# A minibinder for a Lachnospiraceae carrier domain

A tryptophan, the only one in the target sequence, lay on a short helix at the site examined here. The target was a carrier domain-containing protein from a Lachnospiraceae bacterium, and the binder was a 90-residue helical miniprotein.

Target sequence: MGEYNNMAQYTRDEIKEKTLKIIHNCVPELDGVEITESSVVNTDMGMDSMNFILVICKIEAEFDIKIPNRQWNRLRTFGQLVDAIEKYSKK

Starting binder: SLLDDLEEAIELLREAVIKYPKKEALALSYAAFRKIEDGVESGEADFKEASEVLDGLWEMQEKTGVPKDLKELKKLFKVVKDKVKEKANQ

Predicted structure:
Amino acid sequence: MGEYNNMAQYTRDEIKEKTLKIIHNCVPELDGVEITESSVVNTDMGMDSMNFILVICKIEAEFDIKIPNRQWNRLRTFGQLVDAIEKYSKK
Amino acid sequence: SLLDDLEEAIELLREAVIKYPKKEALALSYAAFRKIEDGVESGEADFKEASEVLDGLWEMQEKTGVPKDLKELKKLFKVVKDKVKEKANQ
């Protein structure tokens, strides 16, 4: 269970579930791959990758957040992505 | 101001990318506007590079077509593009 006491709109588990749906919709090369916190989800096309840009855009809309553009290159693993969502979702 | 126009365009682009996820020009435009926004806020924007990127994205939209329900976005894109070009020429 995530951070029930932190006034976050979503728990970490809820963030993970929603984010996995977005990733599987946007990044077909991860179909059938078990995704854990250490799984690499950025496929190294950098900030210009259509799939990663789409993932970030849908995440920002889903969670009503803005992840600073300078951070996008640092979000390589699923855990890092979820950590960023938690960080920028705090009210 | 340019920053106000950028923020409004980014919100419209977010909605457009979600509605039309296969329109590559929209997703690329979202990333470009977010990069320009960060640069303007930090005082480190490269307006010449930004102008060239926006010119290319505008041409891509003209060639691939823009859905008719995105007319307001297209108008605001042009406003931002023109302002960025003005700053690039200063």

Every structure and every effect on binding was a computer prediction, with nothing measured. Each trial mutated the template, meaning the best binder so far, and was compared with it. The first template was the starting design, which could not be placed reliably on the target.

## Along the binder's second helix

Trial 1. Adding Leu28Ala + Tyr30Trp + Arg34Phe was predicted to weaken binding. These mutations trimmed one side chain of helix 2, enlarged an aromatic ring and exchanged a positive charge for another ring. Neither binder settled into a dependable pose, so contacts offered no explanation.

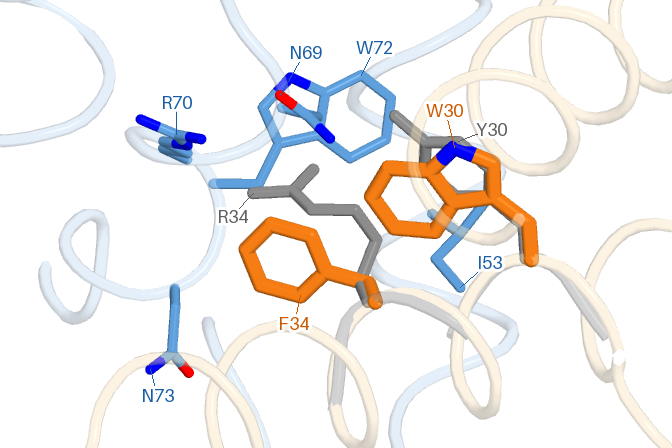
Arg34Phe and Tyr30Trp near target Ile53, Asn69, Arg70 and Trp72, with the old binder overlaid on the new pose, old side chains gray, new ones orange and target residues blue. Throughout, dashed lines are the polar contacts of just the one model drawn; the text counts only contacts that most of the models share.

Trial 2. If tested, Glu24Gln + Tyr30Arg + Arg34Tyr was expected to come out behind the template. It removed a negative charge from helix 2 and made tyrosine and arginine trade places. The binder's position remained uncertain, and no single mutation could be blamed.

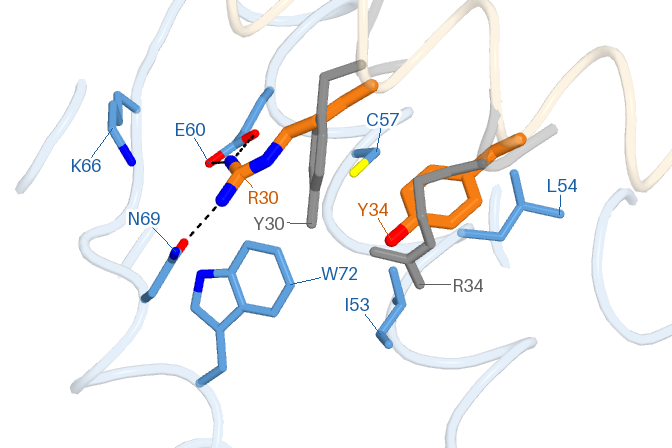
Arg34Tyr and Tyr30Arg near target Ile53, Cys57, Glu60, Lys66 and Trp72, with the old binder overlaid on the new pose.

Trial 3. In this model, Lys35Gln appeared to leave the binder better at binding the target. A well-defined pose emerged, in which the neutral glutamine on helix 2 just grazed target Asn69. So faint a contact did not explain the gain. The variant became the template.

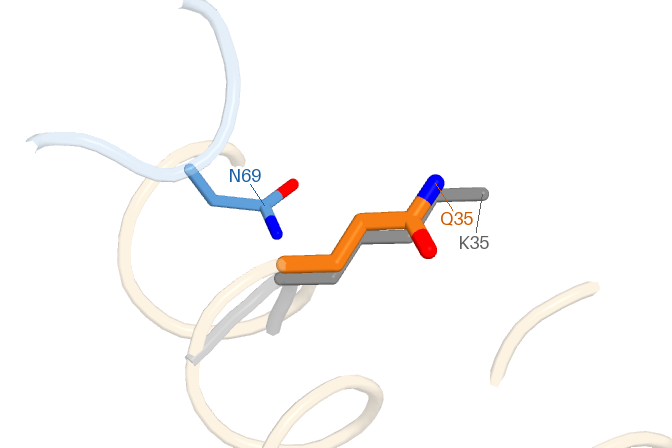
Lys35Gln beside target Asn69.

Trial 4. Asp38Gln was evaluated next, and the result was a looser predicted binder than the template. Asp38 had rested against target Asn69 and hydrogen-bonded to the backbone of Asn69 and Arg70. With glutamine, the pose became uncertain. A short carboxylate is a good acceptor for backbone NH groups, and a longer, neutral side chain probably fitted that arrangement less well.

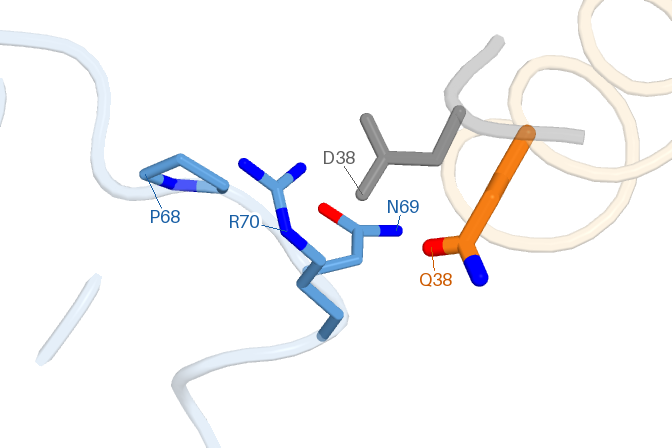
Asp38Gln beside target Pro68, Asn69 and Arg70.

Trial 5. The model suggested that Glu37Phe left affinity lower than before. Glu37, on helix 2, had formed a salt bridge with target Lys66, and the variant had no reliable placement. Phenylalanine cannot supply that charge pairing, which plausibly accounted for the loss.

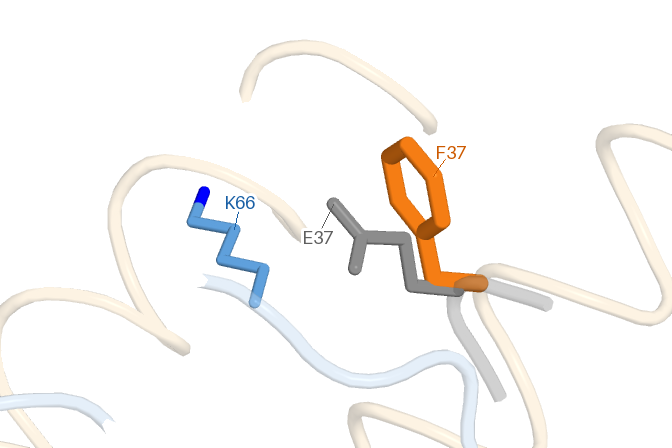
Glu37Phe beside target Lys66.

Trial 6. Modeling suggested that, with Ser42Glu, the binder gained affinity. The serine, far along helix 2, had made no lasting contact, whereas the glutamate just reached target Arg70. Bringing a negative charge near that arginine was the likely benefit. Glu42 was carried forward.

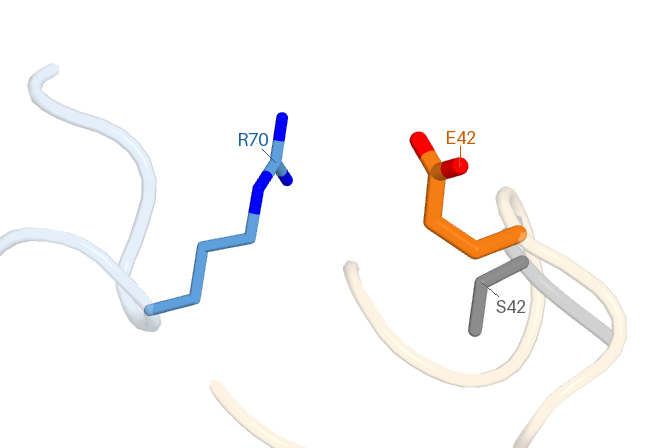
Ser42Glu beside target Arg70.

## From the target's Met50 to its Trp72

Trial 7. Adding Glu24Arg + Ala31Asp + Lys87Leu was predicted to make binding weaker. On helix 2, Glu24 had lain against target Met50 and Ala31 against target Ile53, while Lys87 on helix 4 had no persistent contact. The variant could not be positioned with confidence. An aspartate facing isoleucine might have been costly, since a charge gives up water there without finding a partner, but it was not tested alone.

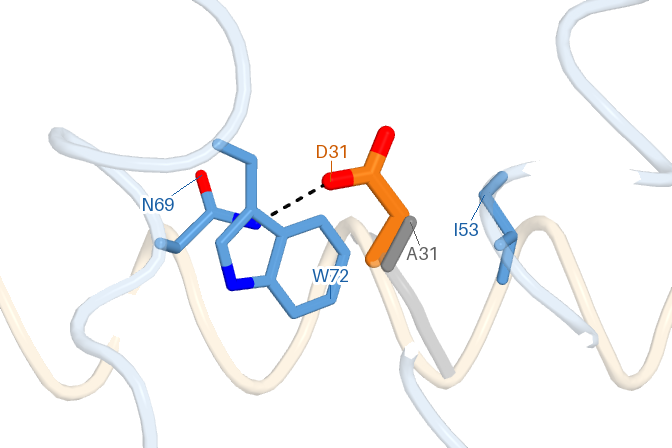
Ala31Asp near target Ile53, Asn69 and Trp72.

Trial 8. Tested by itself, Glu24Arg was expected to fall behind the template. The glutamate's packing against target Met50 gave way to an uncertain pose, so this mutation was enough to cause a predicted loss without the other two. Glutamate may have offered a better fit or charge here, although a contact with methionine did not reveal which.

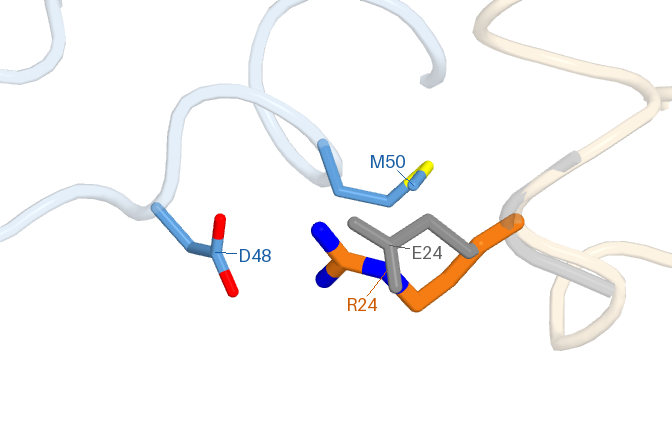
Glu24Arg near target Asp48 and Met50.

Trial 9. In this model, Arg34Tyr appeared to leave the binder far worse at binding. Arg34 had formed a salt bridge with target Glu60, leaned on Lys66 and Trp72, and hydrogen-bonded to the backbone of Ile67. No trustworthy pose survived the change. A rigid ring probably suited this crowded, partly polar spot poorly, which would also fit the losses in trials 1 and 2.

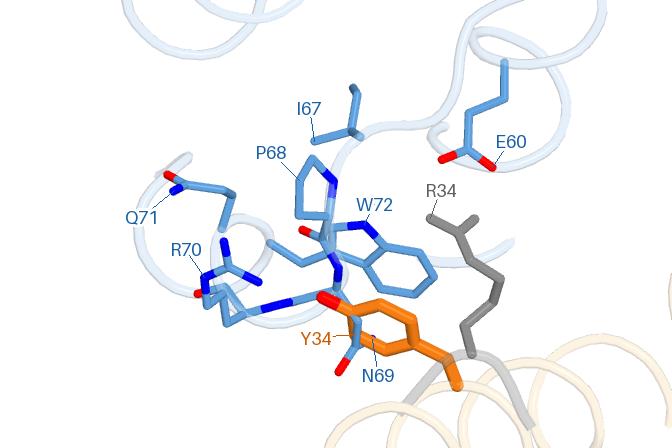
Arg34Tyr near target Glu60, Ile67, Asn69 and Trp72, with the variant overlaid on the earlier pose.

## Around the target's Ile53, Leu54 and Cys57

Trial 10. Val17Ala gave a binder predicted to hold the target about as tightly as the template did. Val17, on helix 1, had packed against target Leu54 and Cys57, which the smaller alanine only brushed. Meanwhile, binder Ala27 gained contact with Leu54, perhaps making up the difference. The template kept its valine.

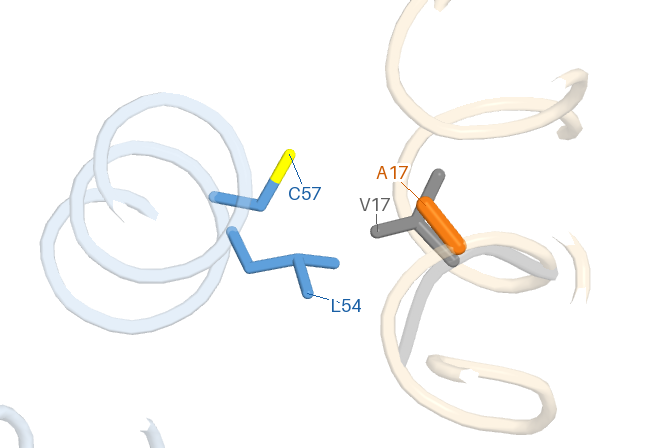
Val17Ala beside target Leu54 and Cys57.

Trial 11. The model suggested that Pro21Val + Glu24Gln + Glu37Ala left affinity much lower than before. Pro21, in the loop after helix 1, had sat against target Leu54, Glu24 against Met50, and Glu37 had paired with Lys66. The variant's placement was unreliable. Losing a loop-stiffening proline or either acid could have mattered, and their shares could not be separated.

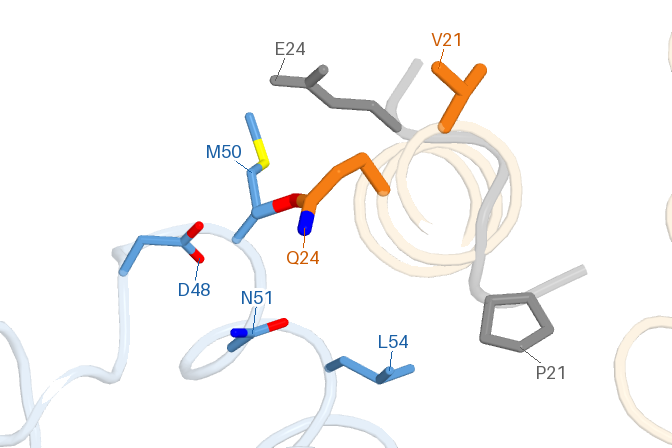
Glu24Gln and Pro21Val near target Asp48, Met50, Asn51 and Leu54.

Trial 12. Modeling suggested that the binder gained affinity with Ala31Val + Gln35Lys. Valine packed against target Ile53, as alanine had, and the restored lysine skimmed target Asn69, as glutamine had. A larger nonpolar side chain may have fitted Ile53 more snugly, though neither mutation was isolated on this template. Both were kept, so the glutamine from trial 3 was not a lasting requirement.

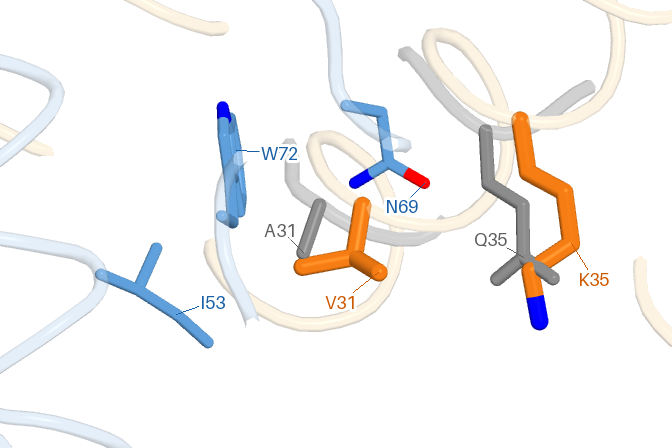
Ala31Val and Gln35Lys near target Ile53, Asn69 and Trp72.

Trial 13. Adding Ala16Gly was predicted to weaken binding. Neither residue at this helix 1 position kept contact with the target, so the cause was probably indirect. Glycine favors helices less than alanine does, and it might have loosened the segment carrying binder Val17 and Ile18.

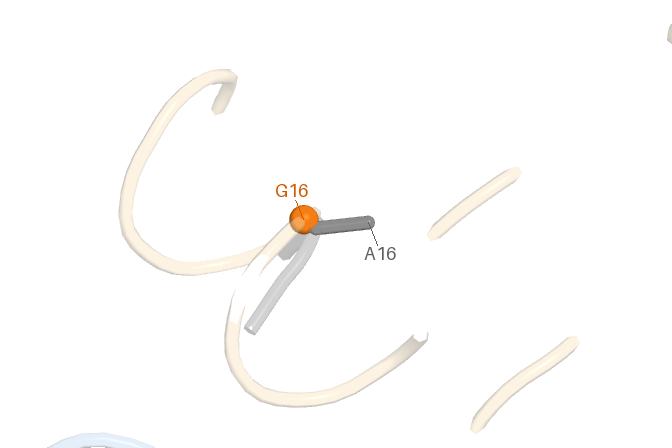
Ala16Gly, with no target residue close enough to be drawn.

Trial 14. If tested, Ile18Val + Glu24Thr was expected to finish far behind the template. Ile18 on helix 1 had nestled against target Cys57 and Lys58, and Glu24 against Met50. Both replacements were shorter, and the pose was no longer dependable. Reduced reach at either position was a possible cause.

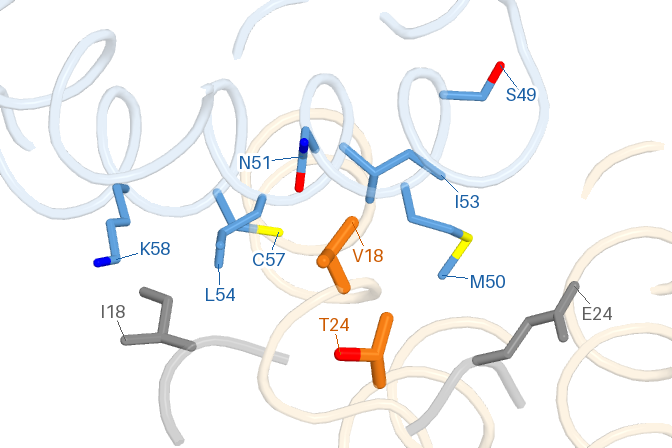
Ile18Val and Glu24Thr near target Met50, Leu54, Cys57 and Lys58, with the variant overlaid on the earlier pose.

## The second helix and its surroundings

Trial 15. In this model, Glu24Arg + Val31Asp + Val84Ile appeared to leave the binder much worse at binding. Glu24 and Val31 had covered target Met50 and Ile53, while Val84 on helix 4 had no steady partner on the target. No clear pose remained. Arg24 had already been unfavorable alone, and exchanging valine for a charge beside Ile53 may have deepened the loss.

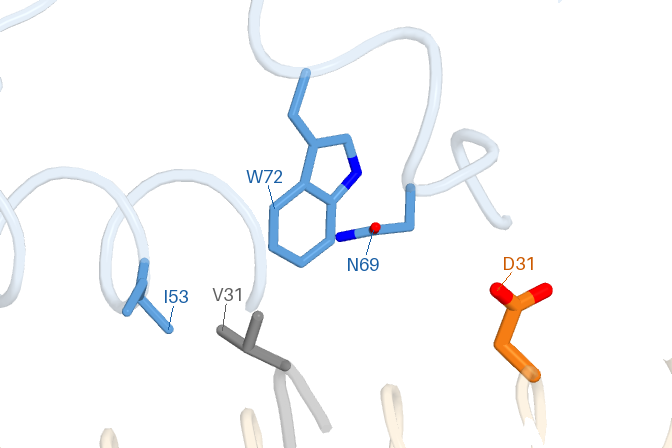
Val31Asp near target Ile53, Asn69 and Trp72, with the variant overlaid on the earlier pose.

Trial 16. Asp38Leu + Glu42Asp produced a far looser predicted binder than the template. Asp38 had hydrogen-bonded to the backbone of target Asn69, and Glu42 by now formed a salt bridge with target Arg70. The variant could not be placed reliably. A leucine side chain cannot hydrogen-bond, and the shorter aspartate might have fallen short of the arginine, so either or both could have been responsible.

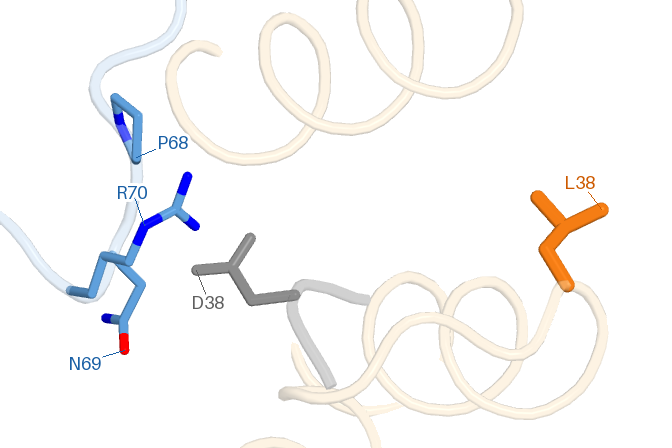
Asp38Leu near target Pro68, Asn69 and Arg70, with the variant overlaid on the earlier pose.

Trial 17. The model suggested that Leu28Glu left affinity higher than before. Neither side chain at this helix 2 position held a contact with the target, so the interface did not explain the result. Glutamate may simply have suited a water-facing position better than leucine. It joined the template.

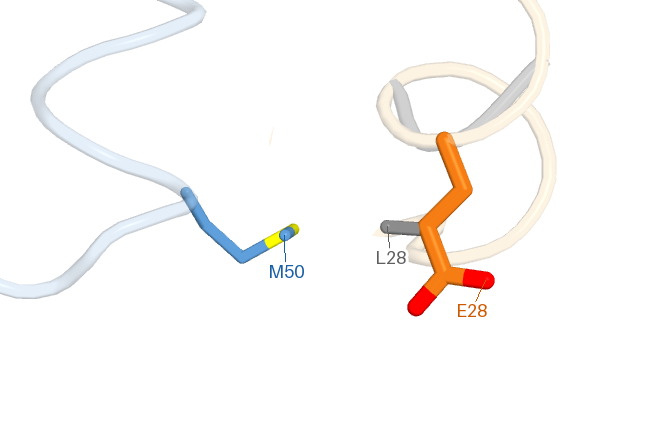
Leu28Glu near target Met50.

Trial 18. Modeling suggested that, with Lys23Asn + Arg34Asn + Leu76Glu, the binder gained affinity. In the loop, Asn23 lightly touched target Met50, where lysine had made no regular contact. Position 76 on helix 4 had no stable target contact before or after. Asn34 gave up the arginine's salt bridge to target Glu60 and its hydrogen bond to the Ile67 backbone. It instead hydrogen-bonded to Lys66 and packed against Asn69 and Trp72, while binder Asp38 gained packing against target Arg70.

A compact polar residue may have let helix 2 settle more closely, but the gain could be assigned only to the set. It did show that the salt bridge from position 34 was dispensable in this combination. All three mutations were kept.

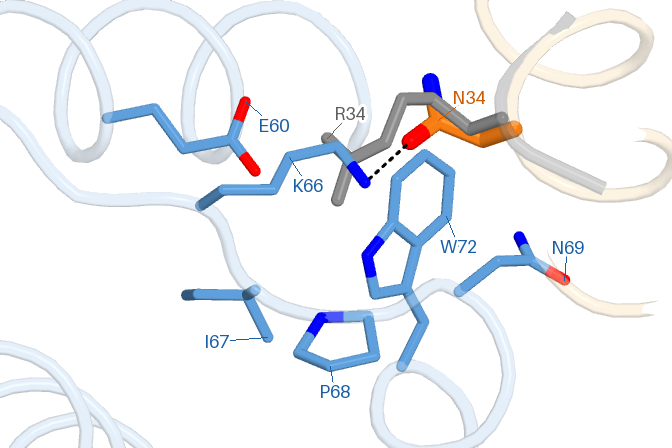
Arg34Asn near target Glu60, Lys66, Ile67, Asn69 and Trp72.

## The whole interface

The trial 18 variant was the best overall, with a confidently modeled interface and far better predicted binding than the start. Its net changes were Lys23Asn + Leu28Glu + Ala31Val + Arg34Asn + Ser42Glu + Leu76Glu.

Final binder: SLLDDLEEAIELLREAVIKYPKNEALAESYVAFNKIEDGVEEGEADFKEASEVLDGLWEMQEKTGVPKDLKELKKEFKVVKDKVKEKANQ

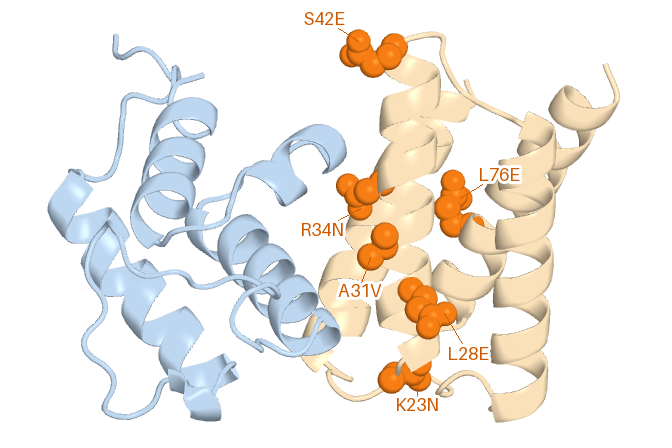
The final complex, with the target pale blue, the binder pale orange and side chains that differ from the start shown as orange spheres.

The predictions favored close packing over the target's largely nonpolar patch of Met50, Ile53, Leu54 and Cys57. Binder Val17, Ile18, Pro21, Ala27 and Val31 supplied nonpolar side chains there, with alanine tolerated at 17. Glu24 lay against Met50, and every variant that replaced it fared worse, although only arginine was tried alone. Binder Tyr30 packed against target Cys57 and Trp72 and hydrogen-bonded to Glu60, while binder Arg14 packed against Cys57 and Ala61 and formed a salt bridge with Glu60. Neither of those two was probed by a single mutation.

Along the target's stretch from Lys66 to Trp72, the predictions favored polar and acidic partners. These were Glu37 for Lys66, a short Asp38 for the backbone of Asn69 and Arg70, and both Asp38 and Glu42 for the charge of Arg70. Position 34 worked with a polar, nonaromatic side chain, either arginine or, in the best combination, asparagine. Just off the interface, glutamate was preferred to leucine at 28.

The predictions argued against aromatic rings at 34 or 37, replacing Asp38, arginine at 24 and glycine at 16. With less certainty, because they appeared only in combinations, they also disfavored aspartate at 31 and shorter side chains at 18 or 42.